Interviewer: The target is a hydroxyacylglutathione hydrolase C-terminal domain-containing protein from Hyphomicrobiales.

Its sequence is: GRLFERPAADMWHSFQKLMALPDDTKVYFGHEYTLANARFALTVDPDNAVLSERAARVEKARQANEFTIPTTIGLEKQTNPYMRVVDAGIRRHLGLETASDADVFAEIRTRKDNF

The starting minibinder is: SEERRRIRREVRELLRELREAFEELREPGAPPPQVYGESEDEPEVHHYHLGGVPVLIIMSPDPTEDDKEILRRLLEELREVRRARQ

Computed backbone of the complex, before any changes:
Amino acid sequence: GRLFERPAADMWHSFQKLMALPDDTKVYFGHEYTLANARFALTVDPDNAVLSERAARVEKARQANEFTIPTTIGLEKQTNPYMRVVDAGIRRHLGLETASDADVFAEIRTRKDNF
Amino acid sequence: SEERRRIRREVRELLRELREAFEELREPGAPPPQVYGESEDEPEVHHYHLGGVPVLIIMSPDPTEDDKEILRRLLEELREVRRARQ
């Protein structure tokens, strides 16, 4: 709901701030890294082995009714597509090899909104 | 709904207790706690430090029972850290 109405540029600036933090930063998301989020991430970053392994762990944890937090900024940088806009694999998958980082972010946001 | 309002109130109280616990455990020279979010429609980011490590709590404006339990577990961890310092 509310995330649909937030301009992509504002959201992009928020993620840039997060990406500047040390990799060992502990992050307690609300319900943000659910199985649905992991499944979406694989639609734009399908060849990411770290993501695939994380998705499998999330699936097991949810089956056992366990939480998958805290996480770290380091793991988010390796698996969260909003933090991987420079990745050549993602860009190729989206057809945006030469687009700006902000435009790649916006496309990922659009695909998530329609997921 | 009444249940959503109850959850929001309880989460706000837990966030207050967490801020107090983090401030009590804050090391000399560590940055002070910060809270940012541009509007009530955006997630709030609570930025703390514990043992030299940044800790972020990113809370939806419409939290769930799972969100509440996450905060409760974190608060229990901080209380254990406080006891260990004594």
């Amino acid at each position: 709901g509310r995330l649909f109405e937030r301009p992509a540029a504002d959201m992009w600036h928020s993620f840039q701030k997060l990406m500047a933090l040390p990799d060992d930063t502990k992050v307690y998301f609300g319900h943000e890294y659910t199985l649905a989020n992991a499944r979406f991430a694989l639609t734009v970053d399908p060849d990411n082995a770290v993501l695939s392994e994380r998705a499998a762990r999330v699936e097991k944890a949810r089956q056992a009714n366990e939480f998958t937090i805290p996480t770290t900024i380091g793991l988010e940088k390796q698996t969260n597509p909003y933090m991987r806009v420079v990745d050549a694999g993602i860009r190729r998958h989206l057809g945006l090899e030469t687009a700006s980082d902000a435009d790649v972010f916006a496309e990922i946001r659009t695909r998530k909104d329609n997921f | 709904s009444e249940e959503r309002r109850r959850i929001r109130r309880e989460v706000r109280e837990l966030l207050r207790e967490l801020r107090e616990a983090f401030e009590e455990l804050r090391e000399p020279g560590a940055p002070p706690p910060q809270v940012y979010g541009e509007s009530e429609d955006e997630p709030e980011v609570h930025h703390y430090h514990l043992g030299g490590v940044p800790v972020l709590i990113i809370m939806s404006p419409d939290p769930t029972e799972d969100d509440k339990e996450i905060l409760r577990r974190l608060l229990e961890e901080l209380r254990e850290v406080r006891r260990a310092r004594q």

Designer: All the structures and binding outcomes we discuss are computed predictions, not measurements.

Interviewer: The first trial is S39L in the binder. What happens?

Designer: It ranks about the same as the starting design, which remains our template, the best design so far. Neither the serine nor the leucine at this loop position makes lasting contact with the target.

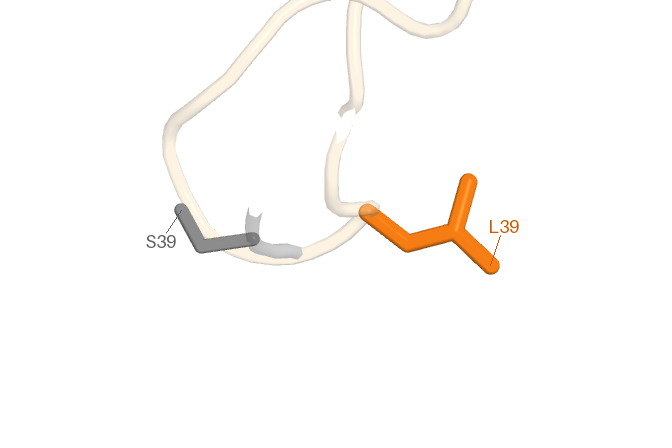
Close-up of S39L, with the old side chain gray and the new one orange; target residues, blue in these views, are too distant to appear here. The close-ups each come from a single predicted structure, whose polar contacts are dashed; the text goes by what most predictions agree on, which may be fewer bonds.

Interviewer: What about G29D?

Designer: It is predicted to be harmless, though no help. This loop position stays clear of the target with either residue, so the added charge has no partner there. The template is unchanged.

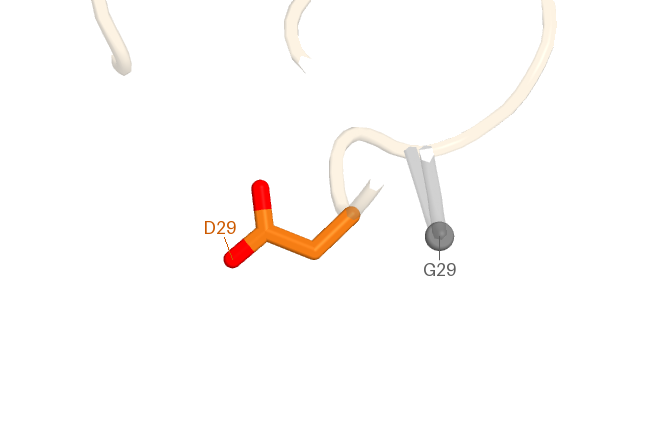
Close-up of G29D, with no target residue near enough to draw.

Interviewer: Next is E38R+V53A+L56M+I70M.

Designer: That ranks worse. In the binder's third strand, M56 keeps the backbone hydrogen bonds to target K26 and Y28 but loses leucine's contact with T25. In the second helix, M70 gives up target F67 for Y28 and F29. A53 only grazes the target, as valine does, and position 38 stays out of contact. Poorer packing at 56 or 70 could be responsible, but neither is tested alone.

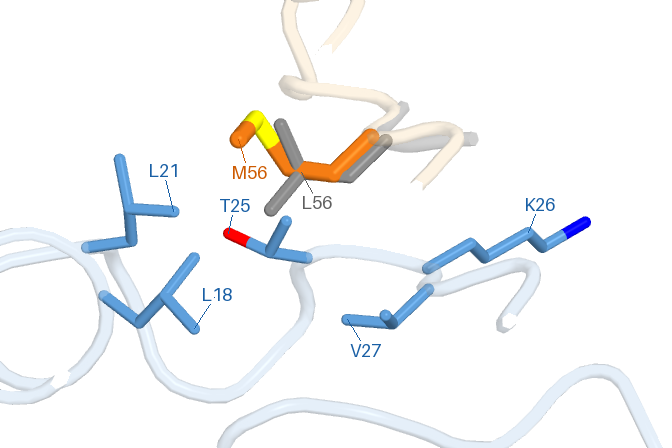
Close-up of L56M with target L18, L21, T25, K26 and V27.

Interviewer: How does L56R+I57L+L74K fare?

Designer: Predicted binding is far weaker, and the binder has no reliable placement, so I can't describe new contacts. In the template, L56 nestles against target L21, T25 and V27, while L74 rests on target Y28, which I57 just brushes. Putting charges into two hydrophobic contacts is a plausible cause.

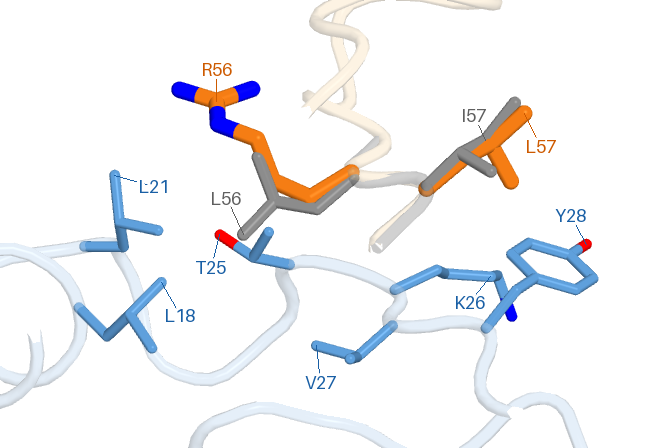
Close-up of L56R+I57L with target L18, L21 and T25 through Y28.

Interviewer: And V55Y+L56W+S60Y?

Designer: The combination is predicted to destabilize the complex. Y55 adds target K26 to its contact with Y28, and Y60 reaches target L3. W56 gains target L18 but loses V27, and the binder's I58 loses both. The larger rings may disturb the fit along the strand, even while making contacts of their own.

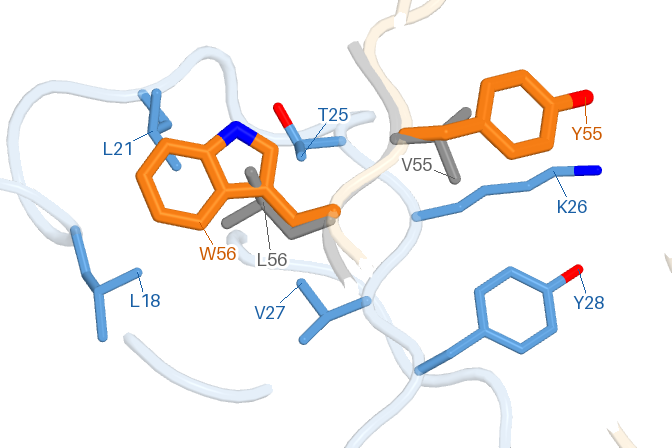
Close-up of V55Y+L56W with target L18, L21 and T25 through Y28.

Interviewer: What does E40Q+E42Y+P54S+V55E do?

Designer: It is predicted to diminish binding. S54 preserves proline's contacts with target T25 and K26, and E55 lies against target K26 and Y28. In the loop, Q40 stays out of contact and Y42 skims target D10 and S14. The binder's I58 loses target L18, but the contacts point to no clear culprit.

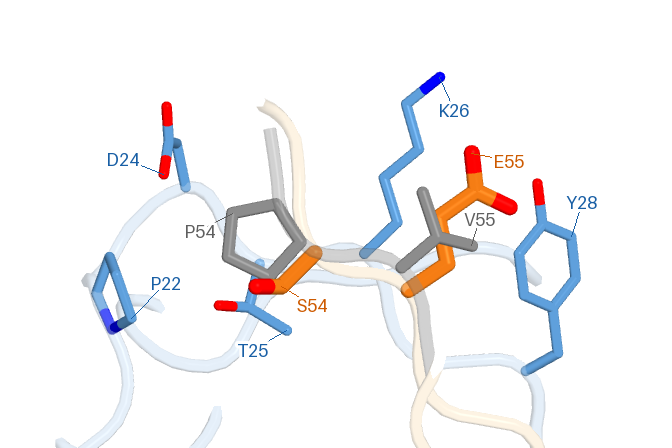
Close-up of P54S+V55E with target P22, D24, T25, K26 and Y28.

Interviewer: Now D66E+D67E+R73M, all in the second helix.

Designer: The ranking hardly moves, and the template stays. The binder's E66 forms a salt bridge with target R62 but also approaches the like-charged E32. E67 still touches target G30 without aspartate's hydrogen bond to the H31 backbone, and M73 adds target Y28 while keeping F67. Gains and losses may cancel.

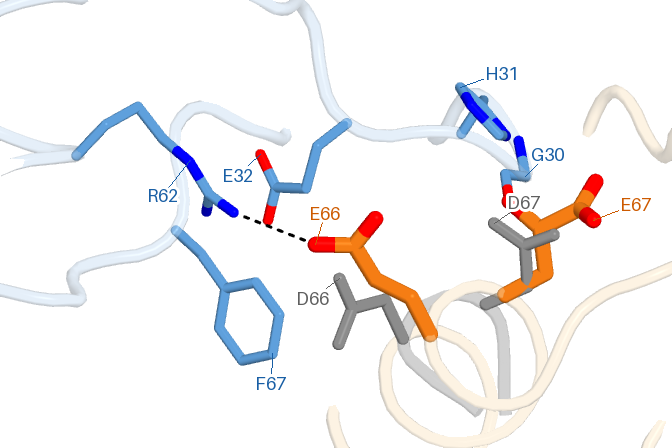
Close-up of D66E+D67E with target G30, H31, E32, R62 and F67.

Interviewer: What about E42I alone?

Designer: Predicted binding is essentially unchanged. Isoleucine leans on target R6, where glutamate has no lasting partner, but that contact apparently adds little. We don't keep it.

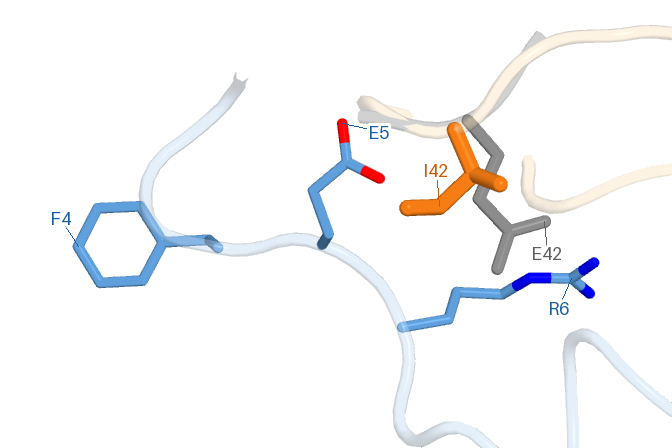
Close-up of E42I with target F4, E5 and R6.

Interviewer: Then comes E38W+S39L+E42L+I58G.

Designer: This ranks better and becomes the template. The binder shifts, and a previously detached loop joins the interface: W38 meets target F4 and R6, L39 meets S14, F15 and L18, and L42 meets F29. G58 gives up isoleucine's packing against target L18, V27 and F29 but retains the backbone hydrogen bonds to Y28 and G30. The binder's Y36 and E40 also make contact now.

Removing the side chain at 58 may make room for the newly hydrophobic loop. S39L does nothing alone, which suggests cooperation, but no single mutation can take the credit.

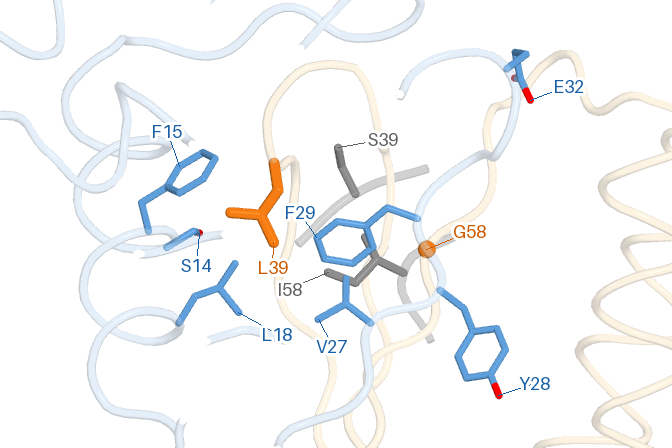
Close-up of I58G+S39L with target S14, F15, L18, V27, Y28, F29 and E32.

Interviewer: How about G37M?

Designer: That is predicted to be harmful. Position 37, in the first strand, keeps its backbone hydrogen bond to target S14, but its neighbors rearrange. W38 leaves target R6 for F15 and L18, and L39 loses S14 and F15. Glycine probably permits a loop shape that methionine disfavors.

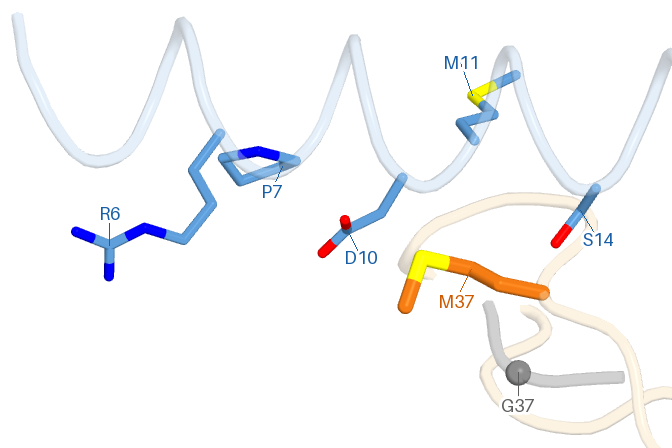
Close-up of G37M with target R6, P7, D10, M11 and S14.

Interviewer: And L42V+D66E+D67G?

Designer: It ranks worse than the template. V42 still touches target F29, but the binder's E66 trades target H31 for the negatively charged E32, and G67 loses the hydrogen bond to the H31 backbone. The binder shifts, and L39 comes off target S14 and L18. Similar changes near H31 and E32 are tolerated in D66E+D67E+R73M, so the disturbed loop may matter more.

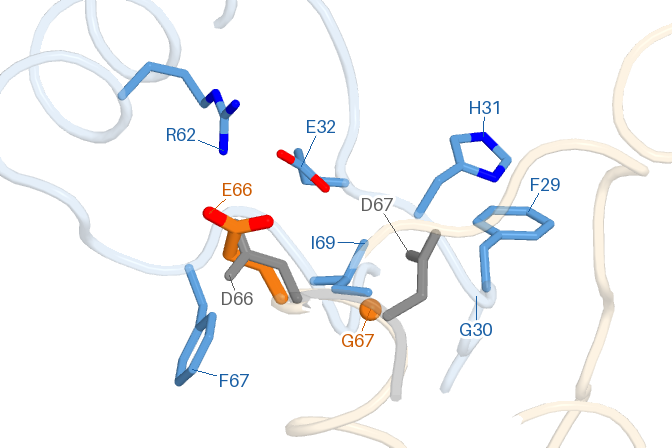
Close-up of D66E+D67G with target F29 through E32, R62, F67 and I69.

Interviewer: What is the prediction for I70Y?

Designer: Much weaker binding. The binder's I70 sits among target Y28, H31, F67 and I69. Tyrosine loses H31 and gains a hydrogen bond to the G30 backbone, while elsewhere binder W38, D41 and I57 lose target R6, Y33 and Y28, respectively. I infer that the ring fits poorly where a compact, branched side chain sits well, and the hydrogen bond cannot compensate.

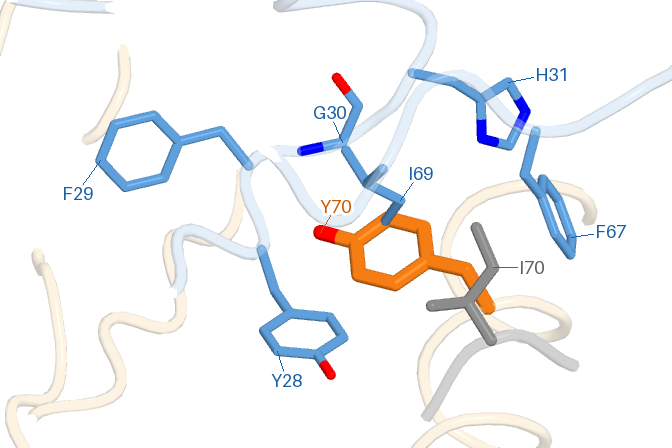
Close-up of I70Y with target Y28 through H31, F67 and I69.

Interviewer: And L74D?

Designer: It ranks far worse, with no dependable model of the complex. Leucine covers target Y28, and a short, charged aspartate is poorly suited to an aromatic surface. Together with the earlier trial containing L74K, this suggests the position needs a hydrophobic side chain.

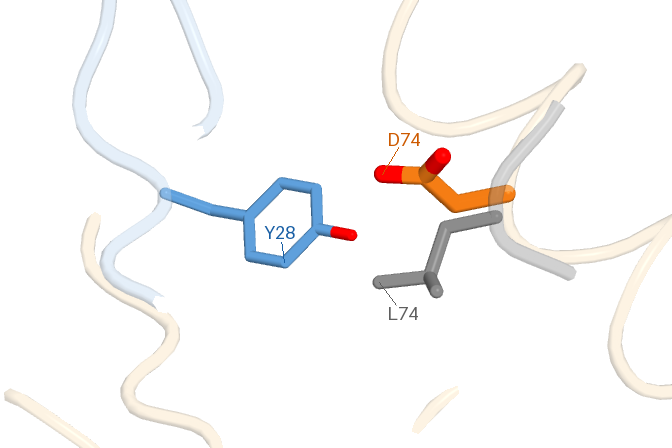
Close-up of L74D with target Y28.

Interviewer: Next, G29D+Y36I+D66K.

Designer: These are predicted to boost binding, and all three enter the template. K66 keeps aspartate's contacts with target H31 and F67, adds N65 and E66, and hydrogen-bonds to the N65 backbone. A positive charge plausibly suits a region holding target E32 and E66. I36 touches target K17 and L18 just as tyrosine does, and D29 remains out of contact. Lysine is the most visible change, but its contribution isn't isolated.

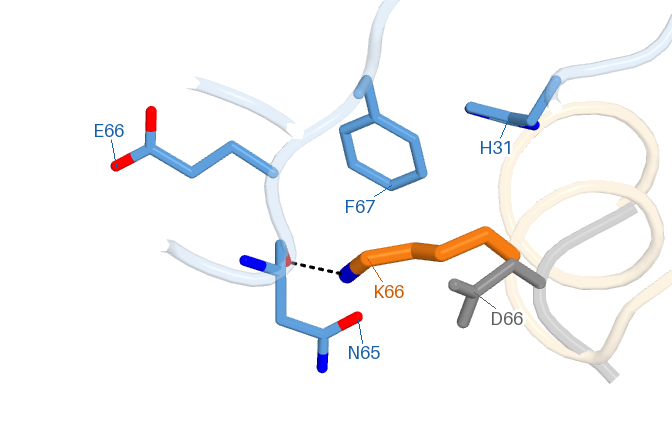
Close-up of D66K with target H31, N65, E66 and F67.

Interviewer: What does H47R do?

Designer: It is predicted to be helpful, so it joins the template. Both histidine and arginine, in the second strand, only graze target L21. Elsewhere, the binder's I36 gains a backbone hydrogen bond to target K17 and V53 settles against D24, while L39 loses S14. The effect may be indirect, since arginine's own contacts don't explain it.

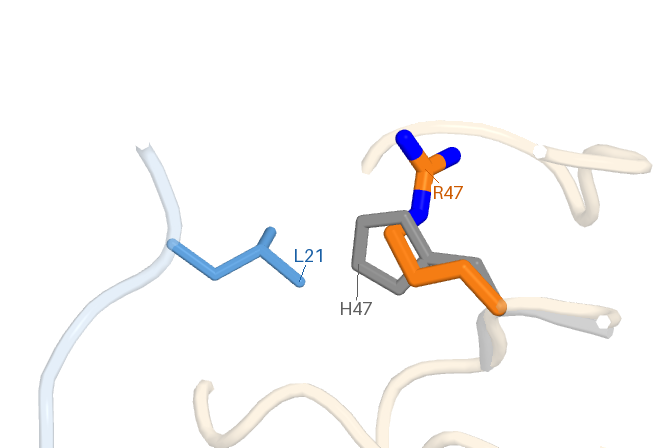
Close-up of H47R with target L21.

Interviewer: How does L56F compare?

Designer: It is predicted to destabilize the complex severely, leaving no trustworthy binding arrangement. In this template, L56 is surrounded by target L18, L21, T25, V27 and F29. Phenylalanine is hydrophobic too, so shape is the likely problem. That fits the setbacks with methionine, arginine and tryptophan here, although those come with other mutations.

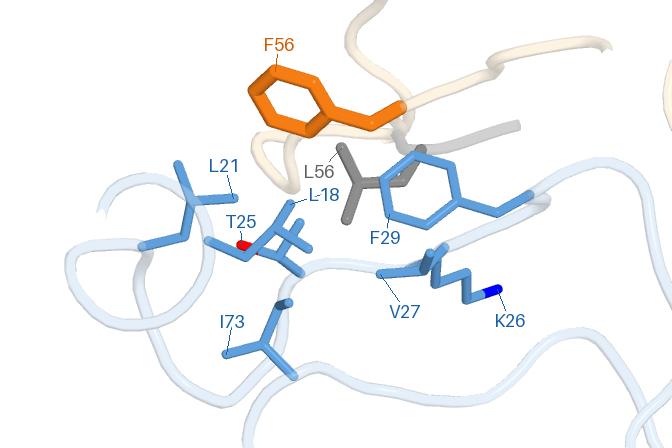
Close-up of L56F with target L18, L21, T25, K26, V27, F29 and I73.

Interviewer: What about E40M?

Designer: Predicted binding falls sharply. In the repositioned loop, E40 lies against target M11, hydrogen-bonds to Y82 and forms a salt bridge with K112. Methionine touches target F15, N37 and Y82 but can make neither polar interaction, which probably explains the loss. This position, idle in the starting design, now seems to need its carboxylate.

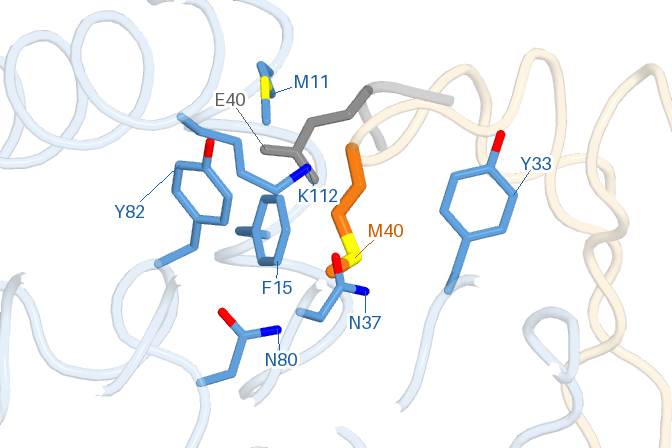
Close-up of E40M with target M11, F15, Y33, N37, Y82 and K112.

Interviewer: And E40P+V55G+K66E+D67S?

Designer: That ranks far worse, and the binder cannot be placed with confidence. Proline removes the carboxylate that pairs with target K112, and glycine removes the side chain lying against K26 and Y28. K66E reverses the charge beside target E66, and D67S alters a residue hydrogen-bonded to H31. Given E40M, the loss of E40 might be enough by itself.

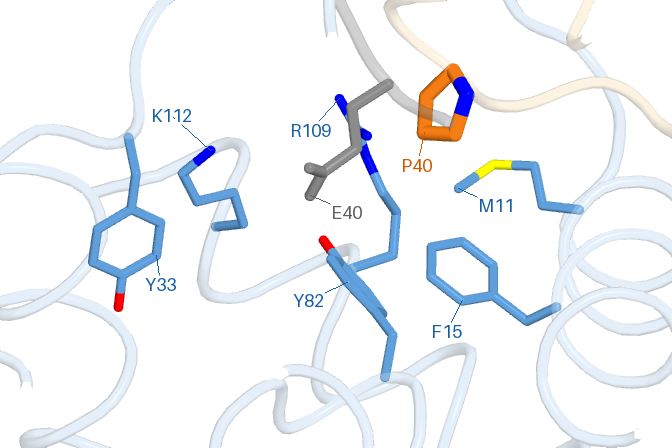
Close-up of E40P with target M11, F15, Y33, Y82, R109 and K112.

Interviewer: What happens with V55W+I57T+K66Y+L74I?

Designer: Predicted binding is much weaker, with no credible pose to inspect. The template's V55, I57 and L74 all touch target Y28, so their size, polarity and branching change around the same ring at once. K66Y also removes the lysine that reaches the target's N65 backbone. Any of these could contribute.

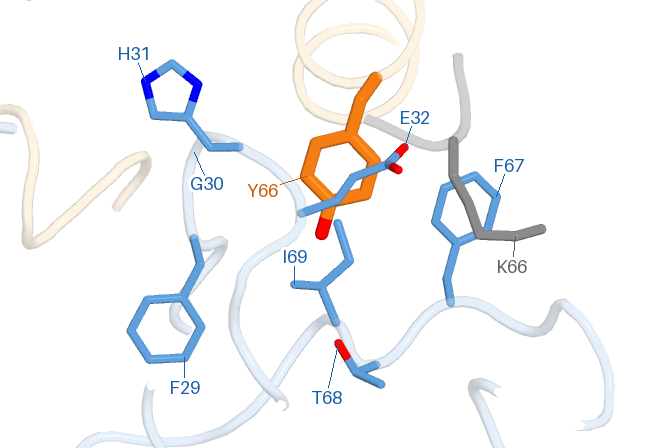
Close-up of K66Y with target F29 through E32, F67, T68 and I69.

Interviewer: Which design comes out best overall?

Designer: The one carrying G29D+Y36I+E38W+S39L+E42L+H47R+I58G+D66K. It ranks far better than the start, and its interface is predicted with confidence.

Its sequence is: SEERRRIRREVRELLRELREAFEELREPDAPPPQVIGWLEDLPEVHRYHLGGVPVLIGMSPDPTEKDKEILRRLLEELREVRRARQ

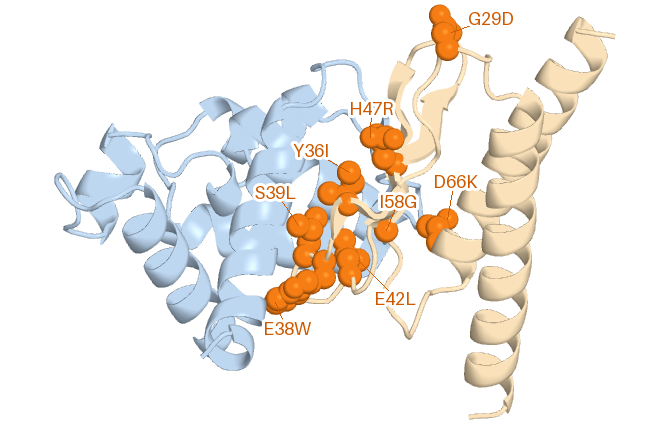
The final complex, with the target pale blue, the binder pale orange and side chains that differ from the start as orange spheres.

Interviewer: So what does this target want from a binder?

Designer: The predictions favor a strand that pairs with the target's strand, through backbone hydrogen bonds from binder positions 54, 56 and 58 to target K26, Y28 and G30. Leucine at 56 suits the neighboring hydrophobic patch, and binder V55, I57, I70 and L74 gather around target Y28, with I70 also reaching F67 and I69.

They also favor a hydrophobic loop, which arrives together with glycine at 58. In the final model, binder W38 lies against target P7, D10 and M11, L39 against F15, L18 and F29, and L42 against F29 and Y33. Glycine at 37 appears to support that arrangement.

Among polar residues, the clearest preference is for glutamate at 40, facing target Y82 and K112. The best design also has lysine at 66 near target N65 and E66, and aspartate at 67 bonded to H31, though neither is tested alone. Arginine at 47 is favored for reasons the contacts leave open.

The predictions argue against aromatic rings at 56 or 70, a charge at 74, methionine in place of G37, and trading the polar interactions of E40 for hydrophobic contact.